Q: The target is a bacterial cupin: MTKEQFSTVFPMGAKNDAYAQYFVGQSYLNMLSLDQVVIGNVTFEPGCRNNWHIHHADKGGGQILLVTGGRGYYQEWGQPARELYAGDVVNIPAEVKHWHGAAPTSWFAHLAIEVPGENTKSEWCEPVDAEEYNKLK

The starting minibinder is: SNSMTREQIVARLREMLEESLAKMSPERREHTKRLLDVSDDMLVHMFRSQALVDYGTDNMDDLSAAEYEKVYRKVVAQLLFQA

This is the structural model for those sequences.
């Protein structure tokens, strides 16, 4: 499936160049809401995933994923990966080390909603192990 | 040439980033600055890429003042979103 063939209801946006060092593969980011609650549309090419990371917050925080297309995975550290399809919702708690991204053979897209919190910030950790990632379907 | 326009784009984006940083606690500000160590070239690249995606052009003469401001806001938001 080509970039032009993969679409969701929200535009894909530009390449995620500023944070490319924390991803394996190519992702795209389109900021949809900039005010009351920050919302981005994130698209992953097949095989693309972010590194392990943590959303820190003193109160509240975390992120909500609303899957809009393709097939992907979400995994918390020490847990099995969870397969995701359009319509799935992931509630990512603050302070939980996790990753998400496309399946090896599929495009993947989700909205990312920044959950309001106090002193929120992201900690980017190591890449997802390529051997373990490539065992996913 | 676009050298004056380049300087204006960089200056505006860095001004908006500083405004956002000023609203943060000192600890969060230092964390964010460390993650946002982006070059002027990257800022211009992000601006042009966003303009092309949103308005079909990266020619600065084709954008209205309102379109410029919207692109600036989206670039800054994109930088902060993952910080």
């Amino acid at each position: 499936m080509t970039k032009e063939q993969f679409s969701t209801v929200f535009p894909m946006g530009a390449k995620n160049d500023a944070y490319a060092q924390y991803f394996v593969g190519q992702s795209y980011l389109n900021m949809l809401s900039l005010d009351q609650v920050v919302i981005g549309n994130v698209t992953f090419e097949p095989g693309c995933r972010n590194n392990w990371h943590i959303h820190h917050a003193d109160k509240g925080g975390g992120q909500i994923l609303l899957v809009t297309g393709g097939r992907g995975y979400y995994q918390e550290w020490g847990q099995p990966a969870r397969e995701l399809y359009a319509g799935d919702v992931v509630n990512i708690p603050a302070e939980v080390k996790h990753w998400h991204g496309a399946a090896p053979t599929s495009w993947f897209a989700h909205l990312a909603i920044e959950v309001p919190g106090e002193n929120t910030k992201s900690e980017w950790c190591e890449p997802v192990d390529a051997e373990e990632y490539n065992k996913l379907k | 040439s676009n050298s004056m326009t380049r300087e204006q784009i960089v200056a505006r984006l860095r001004e908006m980033l500083e405004e956002s940083l000023a609203k943060m606690s000192p600890e969060r500000r230092e964390h964010t600055k460390r993650l946002l160590d982006v070059s002027d070239d990257m800022l211009v690249h992000m601006f042009r890429s966003q303009a092309l995606v949103d308005y079909g052009t990266d020619n600065m003469d084709d954008l209205s003042a309102a379109e410029y401001e919207k692109v600036y806001r989206k670039v800054v938001a994109q930088l902060l979103f993952q910080a």

A: All structures and binding effects here are computed predictions, with no experimental measurement behind them.

Q: What does K74→V/Q82→E do to the binder?

A: The mutant ranks far worse. In helix 4, K74 hydrogen-bonds to the target's N30 and packs on its M31, whereas valine only grazes M31. In the terminal loop, glutamate keeps Q82's packing on target Y19 and gains S122, but gives up N16 and W124. The binder's A83 also loses its backbone hydrogen bonds. Either site could be responsible, and the starting design remains the incumbent.

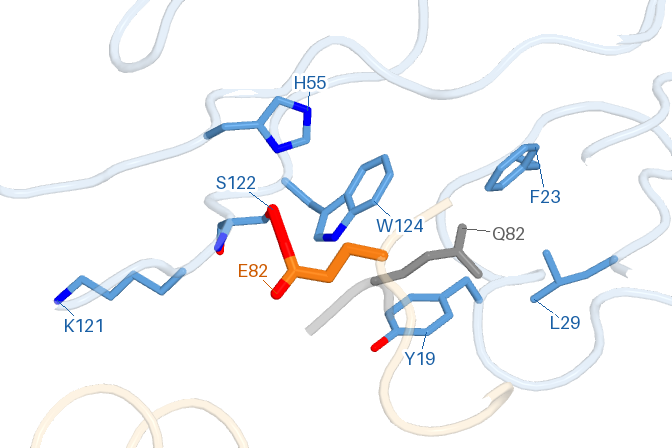
Q82→E beside target Y19, S122 and W124, with the old side chain gray, the new one orange and target residues blue. Here and below, any dashes link polar atoms that lie close in one sampled model; only those that persist from model to model count as bonds in the text.

Q: And K74→F/Q82→L?

A: This ranks worse. F74 lies against the target's M31 and L34 but cannot hydrogen-bond to N30. L82 trades the bond to target N16 for packing across Y19, F23 and W124. That aromatic patch should suit leucine, so the lost polar contacts may be the cost.

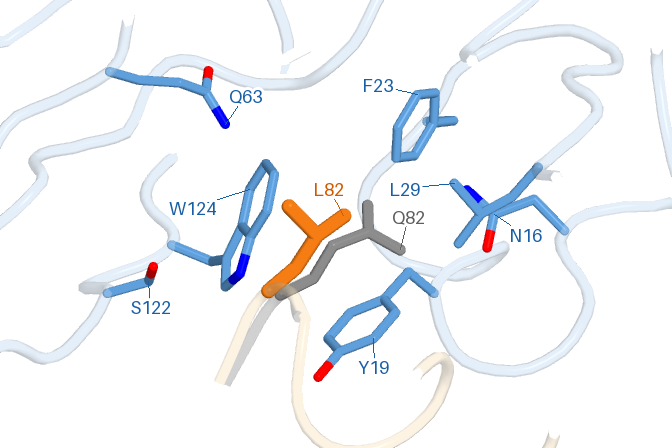
Q82→L with target N16, Y19, F23 and W124.

Q: How does H31→Y/R73→M/K74→I fare?

A: It is predicted to be deleterious. In helix 2, tyrosine preserves histidine's packing on target K121 and its bond to the S122 backbone. The clearer losses are in helix 4: uncharged M73 forfeits the salt bridge to target D35 and most contact with L34, while I74 drops the bond to N30.

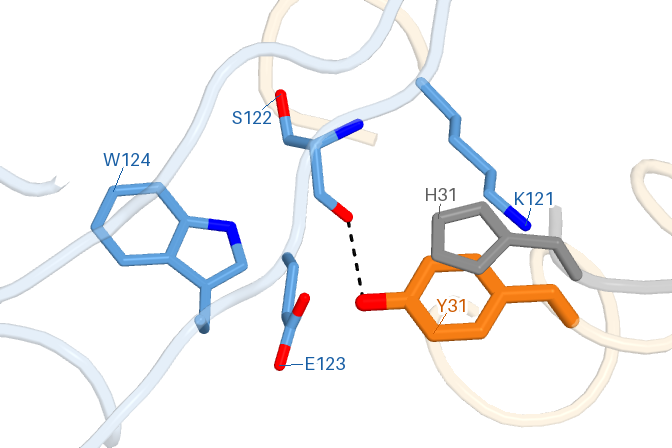
H31→Y near target K121 and S122.

Q: What about Q50→A/R73→Y/F81→I?

A: The mutant ranks far worse, and no reliable bound arrangement emerges. In the incumbent, Q50 of helix 3 is peripheral, R73 pairs with target D35, and F81 fills a largely hydrophobic pocket formed by the target's L29, M31, V38, G40, A112 and E114. Removing both the charge and the ring plausibly takes away the binder's anchors.

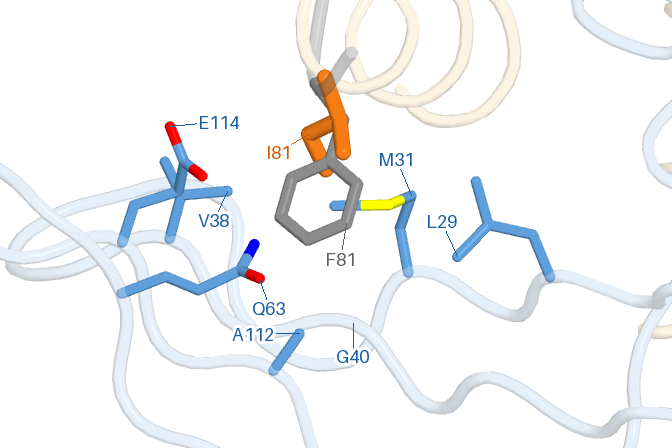
F81→I, overlaid on the incumbent's pose, among target L29, M31, V38 and E114.

Q: What follows from K74→R/Q78→E/A83→V?

A: A worse ranking. R74 keeps the bond to target N30, E78 packs on target L29 as glutamine does, and V83 holds S122 while losing Y19. The binder's L35 also leaves target Y22, and its E27 sits near the like-charged target D58. A new charge against hydrophobic L29 may contribute, but no single cause stands out.

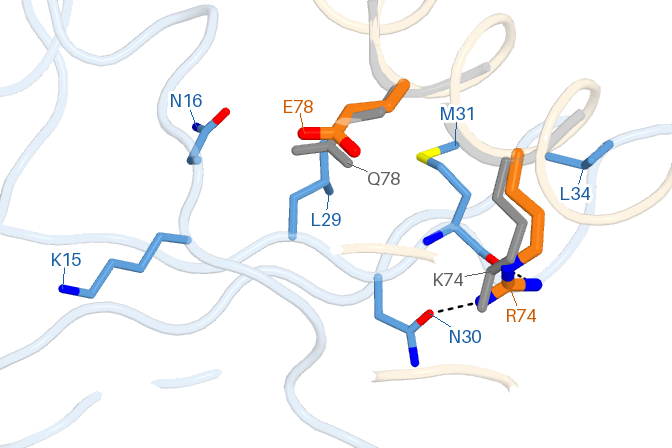
Q78→E and K74→R with target L29, N30 and M31.

Q: What is predicted for L35→F/L36→K/F81→R?

A: It is strongly deleterious, and the complex cannot be modelled with confidence. In the incumbent's helix 2, L35 rests on target Y22 and W124, and L36 brushes Y19. Putting arginine into F81's mostly nonpolar pocket is a likely problem, though the other substitutions may share the blame.

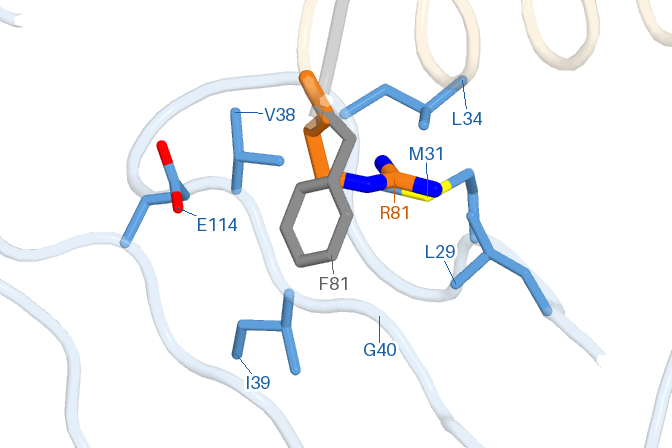
F81→R, overlaid on the incumbent's pose, near target L29, M31, V38 and E114.

Q: How does R6→K/S25→T/Q82→M compare?

A: It is predicted to be neutral. Position 6, in helix 1, makes no lasting target contact, and T25 loses the loop serine's hydrogen bond to target N119. M82 gives up target N16 but packs on Y19, F23 and W124, keeping its backbone bond to W124. Gains and losses may cancel, and the incumbent stays.

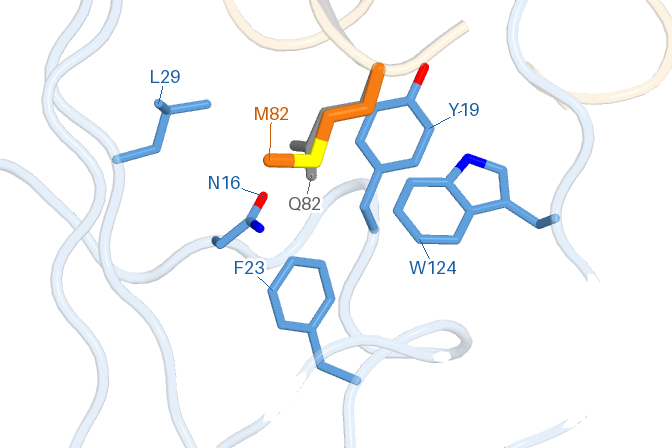
Q82→M with target N16, Y19, F23 and W124.

Q: And R28→F/Q78→H?

A: The pair ranks worse. In helix 2, R28 hydrogen-bonds to the backbone of target T120, whereas phenylalanine just leans on K121. H78 keeps target L29 and adds a bond to N16, but the binder's F81 loses touch with G40. The lost arginine bond or a disturbed pocket could explain it.

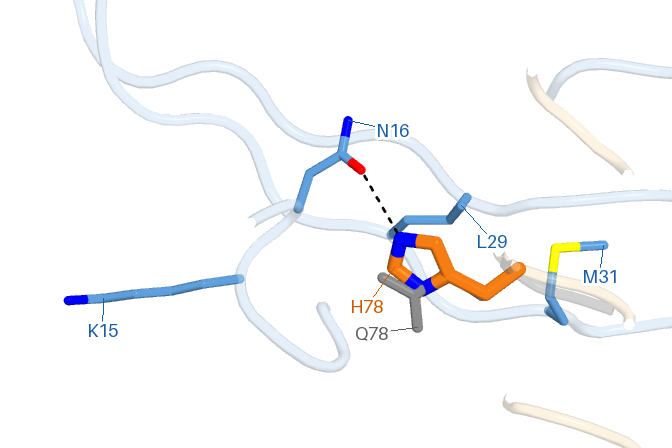
Q78→H near target N16, L29 and M31.

Q: What happens with Q8→E/E27→D/Q78→A?

A: This mutant ranks better and becomes the incumbent. E8, in helix 1, is away from the target, and D27, in helix 2, only skims target K121. Alanine replaces Q78's packing on target L29 with light contact to Y19, L29 and M31. A small residue may let helix 4 settle more easily, but the contacts offer no clear explanation.

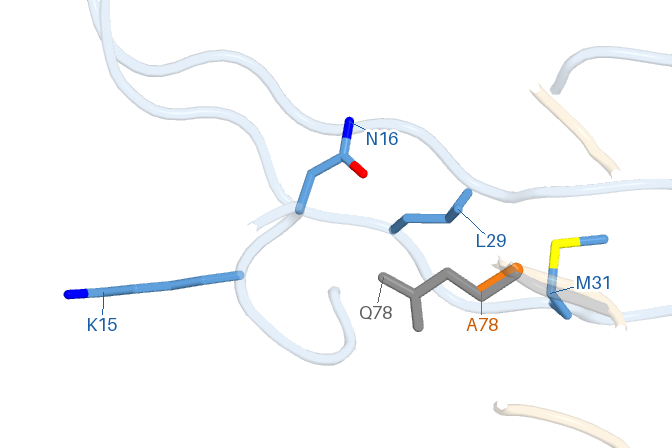
Q78→A near target N16, L29 and M31.

Q: What about V53→A/L79→V/F81→Y?

A: It ranks far worse. A53, in helix 3, still packs on target G13 and A14, and V79 keeps the backbone bond to Y19. Y81 hydrogen-bonds to target E114 but no longer contacts G40 or A112, suggesting that the hydroxyl prevents the ring from seating as before. The binder's L35, L36 and M42 also lose packing, so the damage extends beyond the pocket.

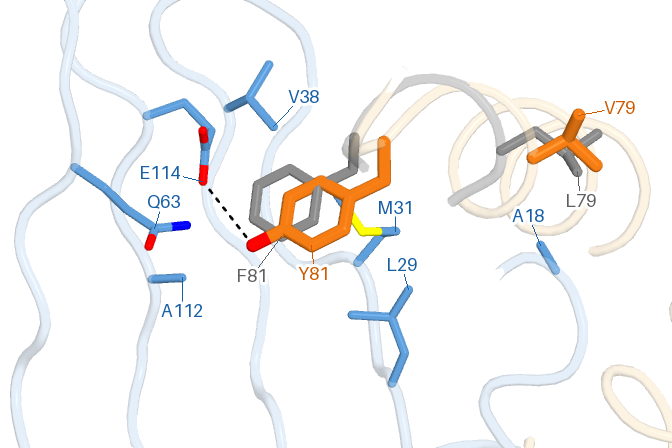
F81→Y and L79→V with target A18, L29, M31, A112 and E114.

Q: How does T32→F/Q82→M do?

A: It is predicted to be beneficial, and is carried forward as the incumbent. In helix 2, T32 has no stable target contact, while phenylalanine packs on target K121, presumably along its hydrocarbon stem. M82 exchanges the bond to target N16 for packing on F23 and W124 as well as Y19. These gains seem to outweigh the packing lost by the binder's L35 and L36. Since Q82→M also appears in a neutral mutant, neither substitution can take sole credit.

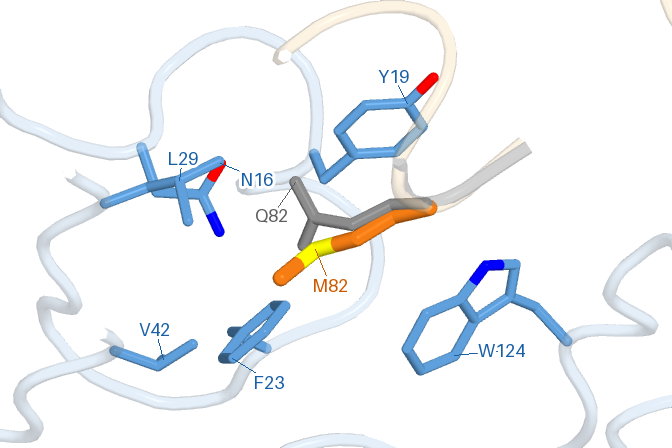
Q82→M among target Y19, F23, L29 and W124.

Q: And N59→D/E67→Q/Y68→Q?

A: The ranking is essentially unchanged, so the incumbent stays. Loop position 59 and helix 4 positions 67 and 68 have no persistent target contact before or after, which probably explains their tolerance.

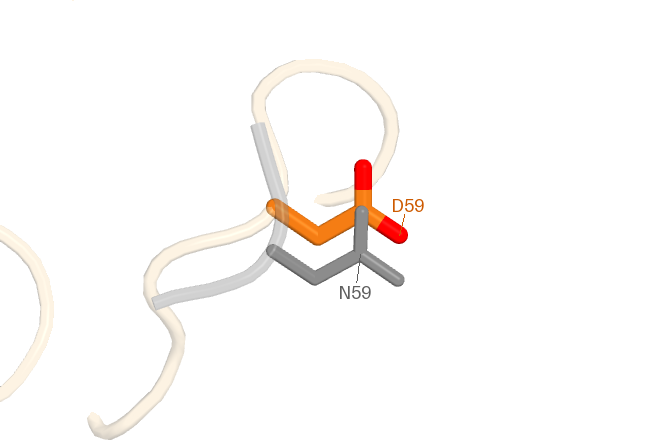
N59→D, with no target residue close enough to show.

Q: What does L21→V/S49→G/M60→P do?

A: The predicted effect is neutral, and the mutant is not kept. Position 21 in helix 1 and loop position 60 lie off the interface. In helix 3, glycine grazes target A14 just as serine does.

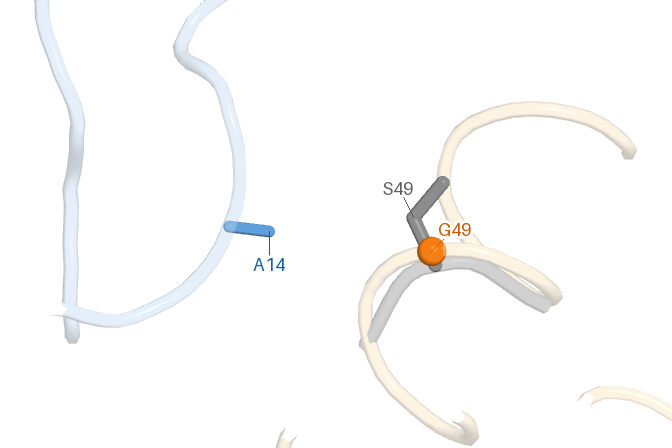
S49→G beside target A14.

Q: What about F32→H/R34→K/S49→G?

A: It ranks level with the incumbent, which stays. Histidine packs on target K121 as phenylalanine does, suggesting that either flat ring serves. Position 34 in helix 2 remains out of steady contact, and G49 again brushes target A14.

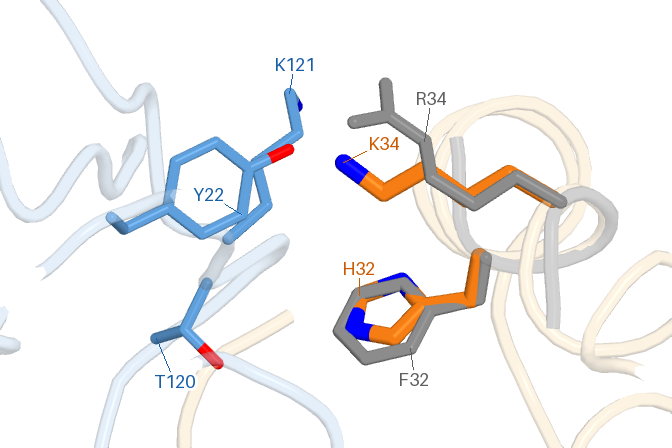
F32→H and R34→K with target Y22, T120 and K121.

Q: How does K23→A/L52→R compare?

A: It is predicted to be neutral and is not adopted. These binder positions, in helices 1 and 3, do not engage the target, even with arginine's added length and charge.

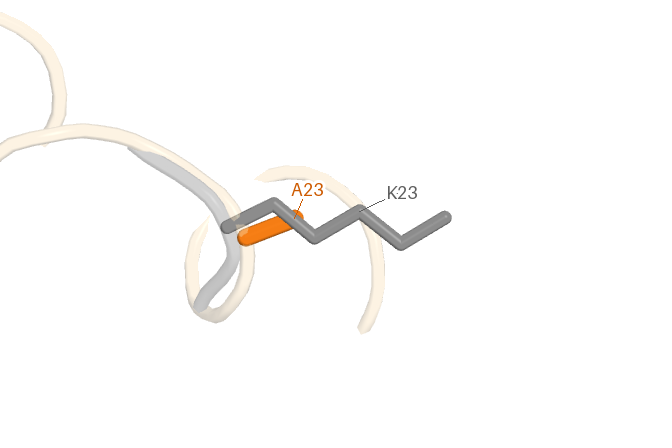
K23→A, with no target residue near enough to draw.

Q: And F32→M/M46→N/A78→Q?

A: This ranks far worse. M32 loses the ring's contact with target K121. In helix 3, M46 packs on target A18, whereas the shorter, polar asparagine merely grazes D17. Q78 packs on target L29 and M31, restoring the bulk that alanine lacks. Lost packing and renewed crowding are both plausible, and their shares cannot be separated.

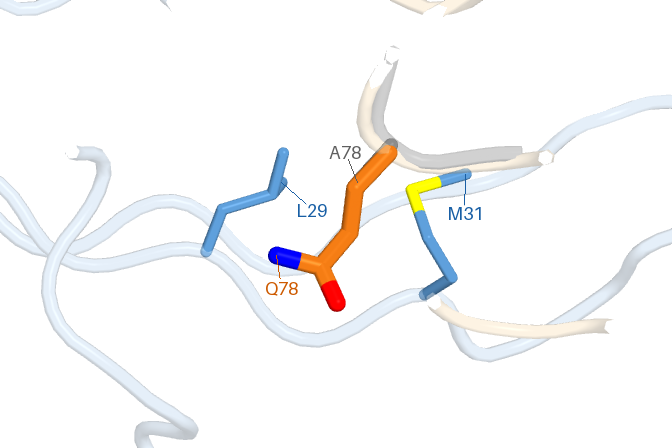
A78→Q beside target L29 and M31.

Q: Which design ranks best overall?

A: The one carrying Q8→E/E27→D/T32→F/Q78→A/Q82→M, which ranks better than the start and has a confidently predicted interface: SNSMTREEIVARLREMLEESLAKMSPDRREHFKRLLDVSDDMLVHMFRSQALVDYGTDNMDDLSAAEYEKVYRKVVAALLFMA

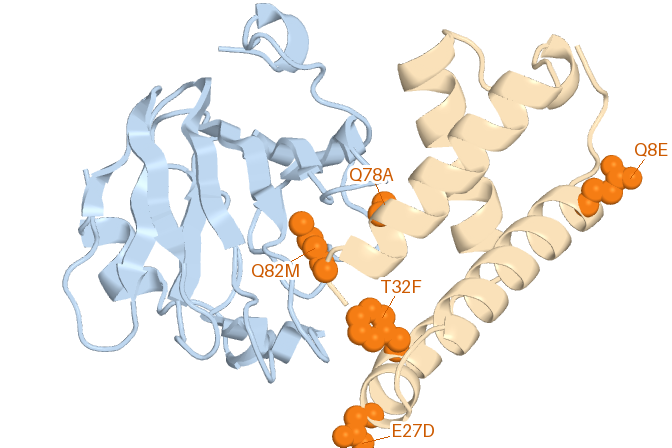
The final complex, with the target pale blue, the binder pale orange and side chains that differ from the start as orange spheres.

Q: What does this target want from a binder?

A: The predictions favor phenylalanine at 81, in the pocket lined by target L29, M31, V38 and A112. Nearby, they favor R73 pairing with target D35, K74 bonding to N30, and a small residue at 78. At 82, methionine suits the aromatic patch of target Y19, F23 and W124, while the backbone of binder residues 79, 82 and 83 bonds to Y19, W124 and S122, respectively.

Along the target's N119 to S122, the favored binder residues are S25, R28 and H31 for hydrogen bonds, with a ring at 32 against K121. Helix 3 supplies mostly nonpolar packing, with M42 and M46 on target D17 and A18 and V53 on G13 and A14, while H45 bonds to D17.

Mutants that replace F81, R73 or K74, remove R28 or make position 46 polar all rank worse, so these changes look best avoided, although each comes with other substitutions. Changes confined to positions off the interface are predicted to matter little.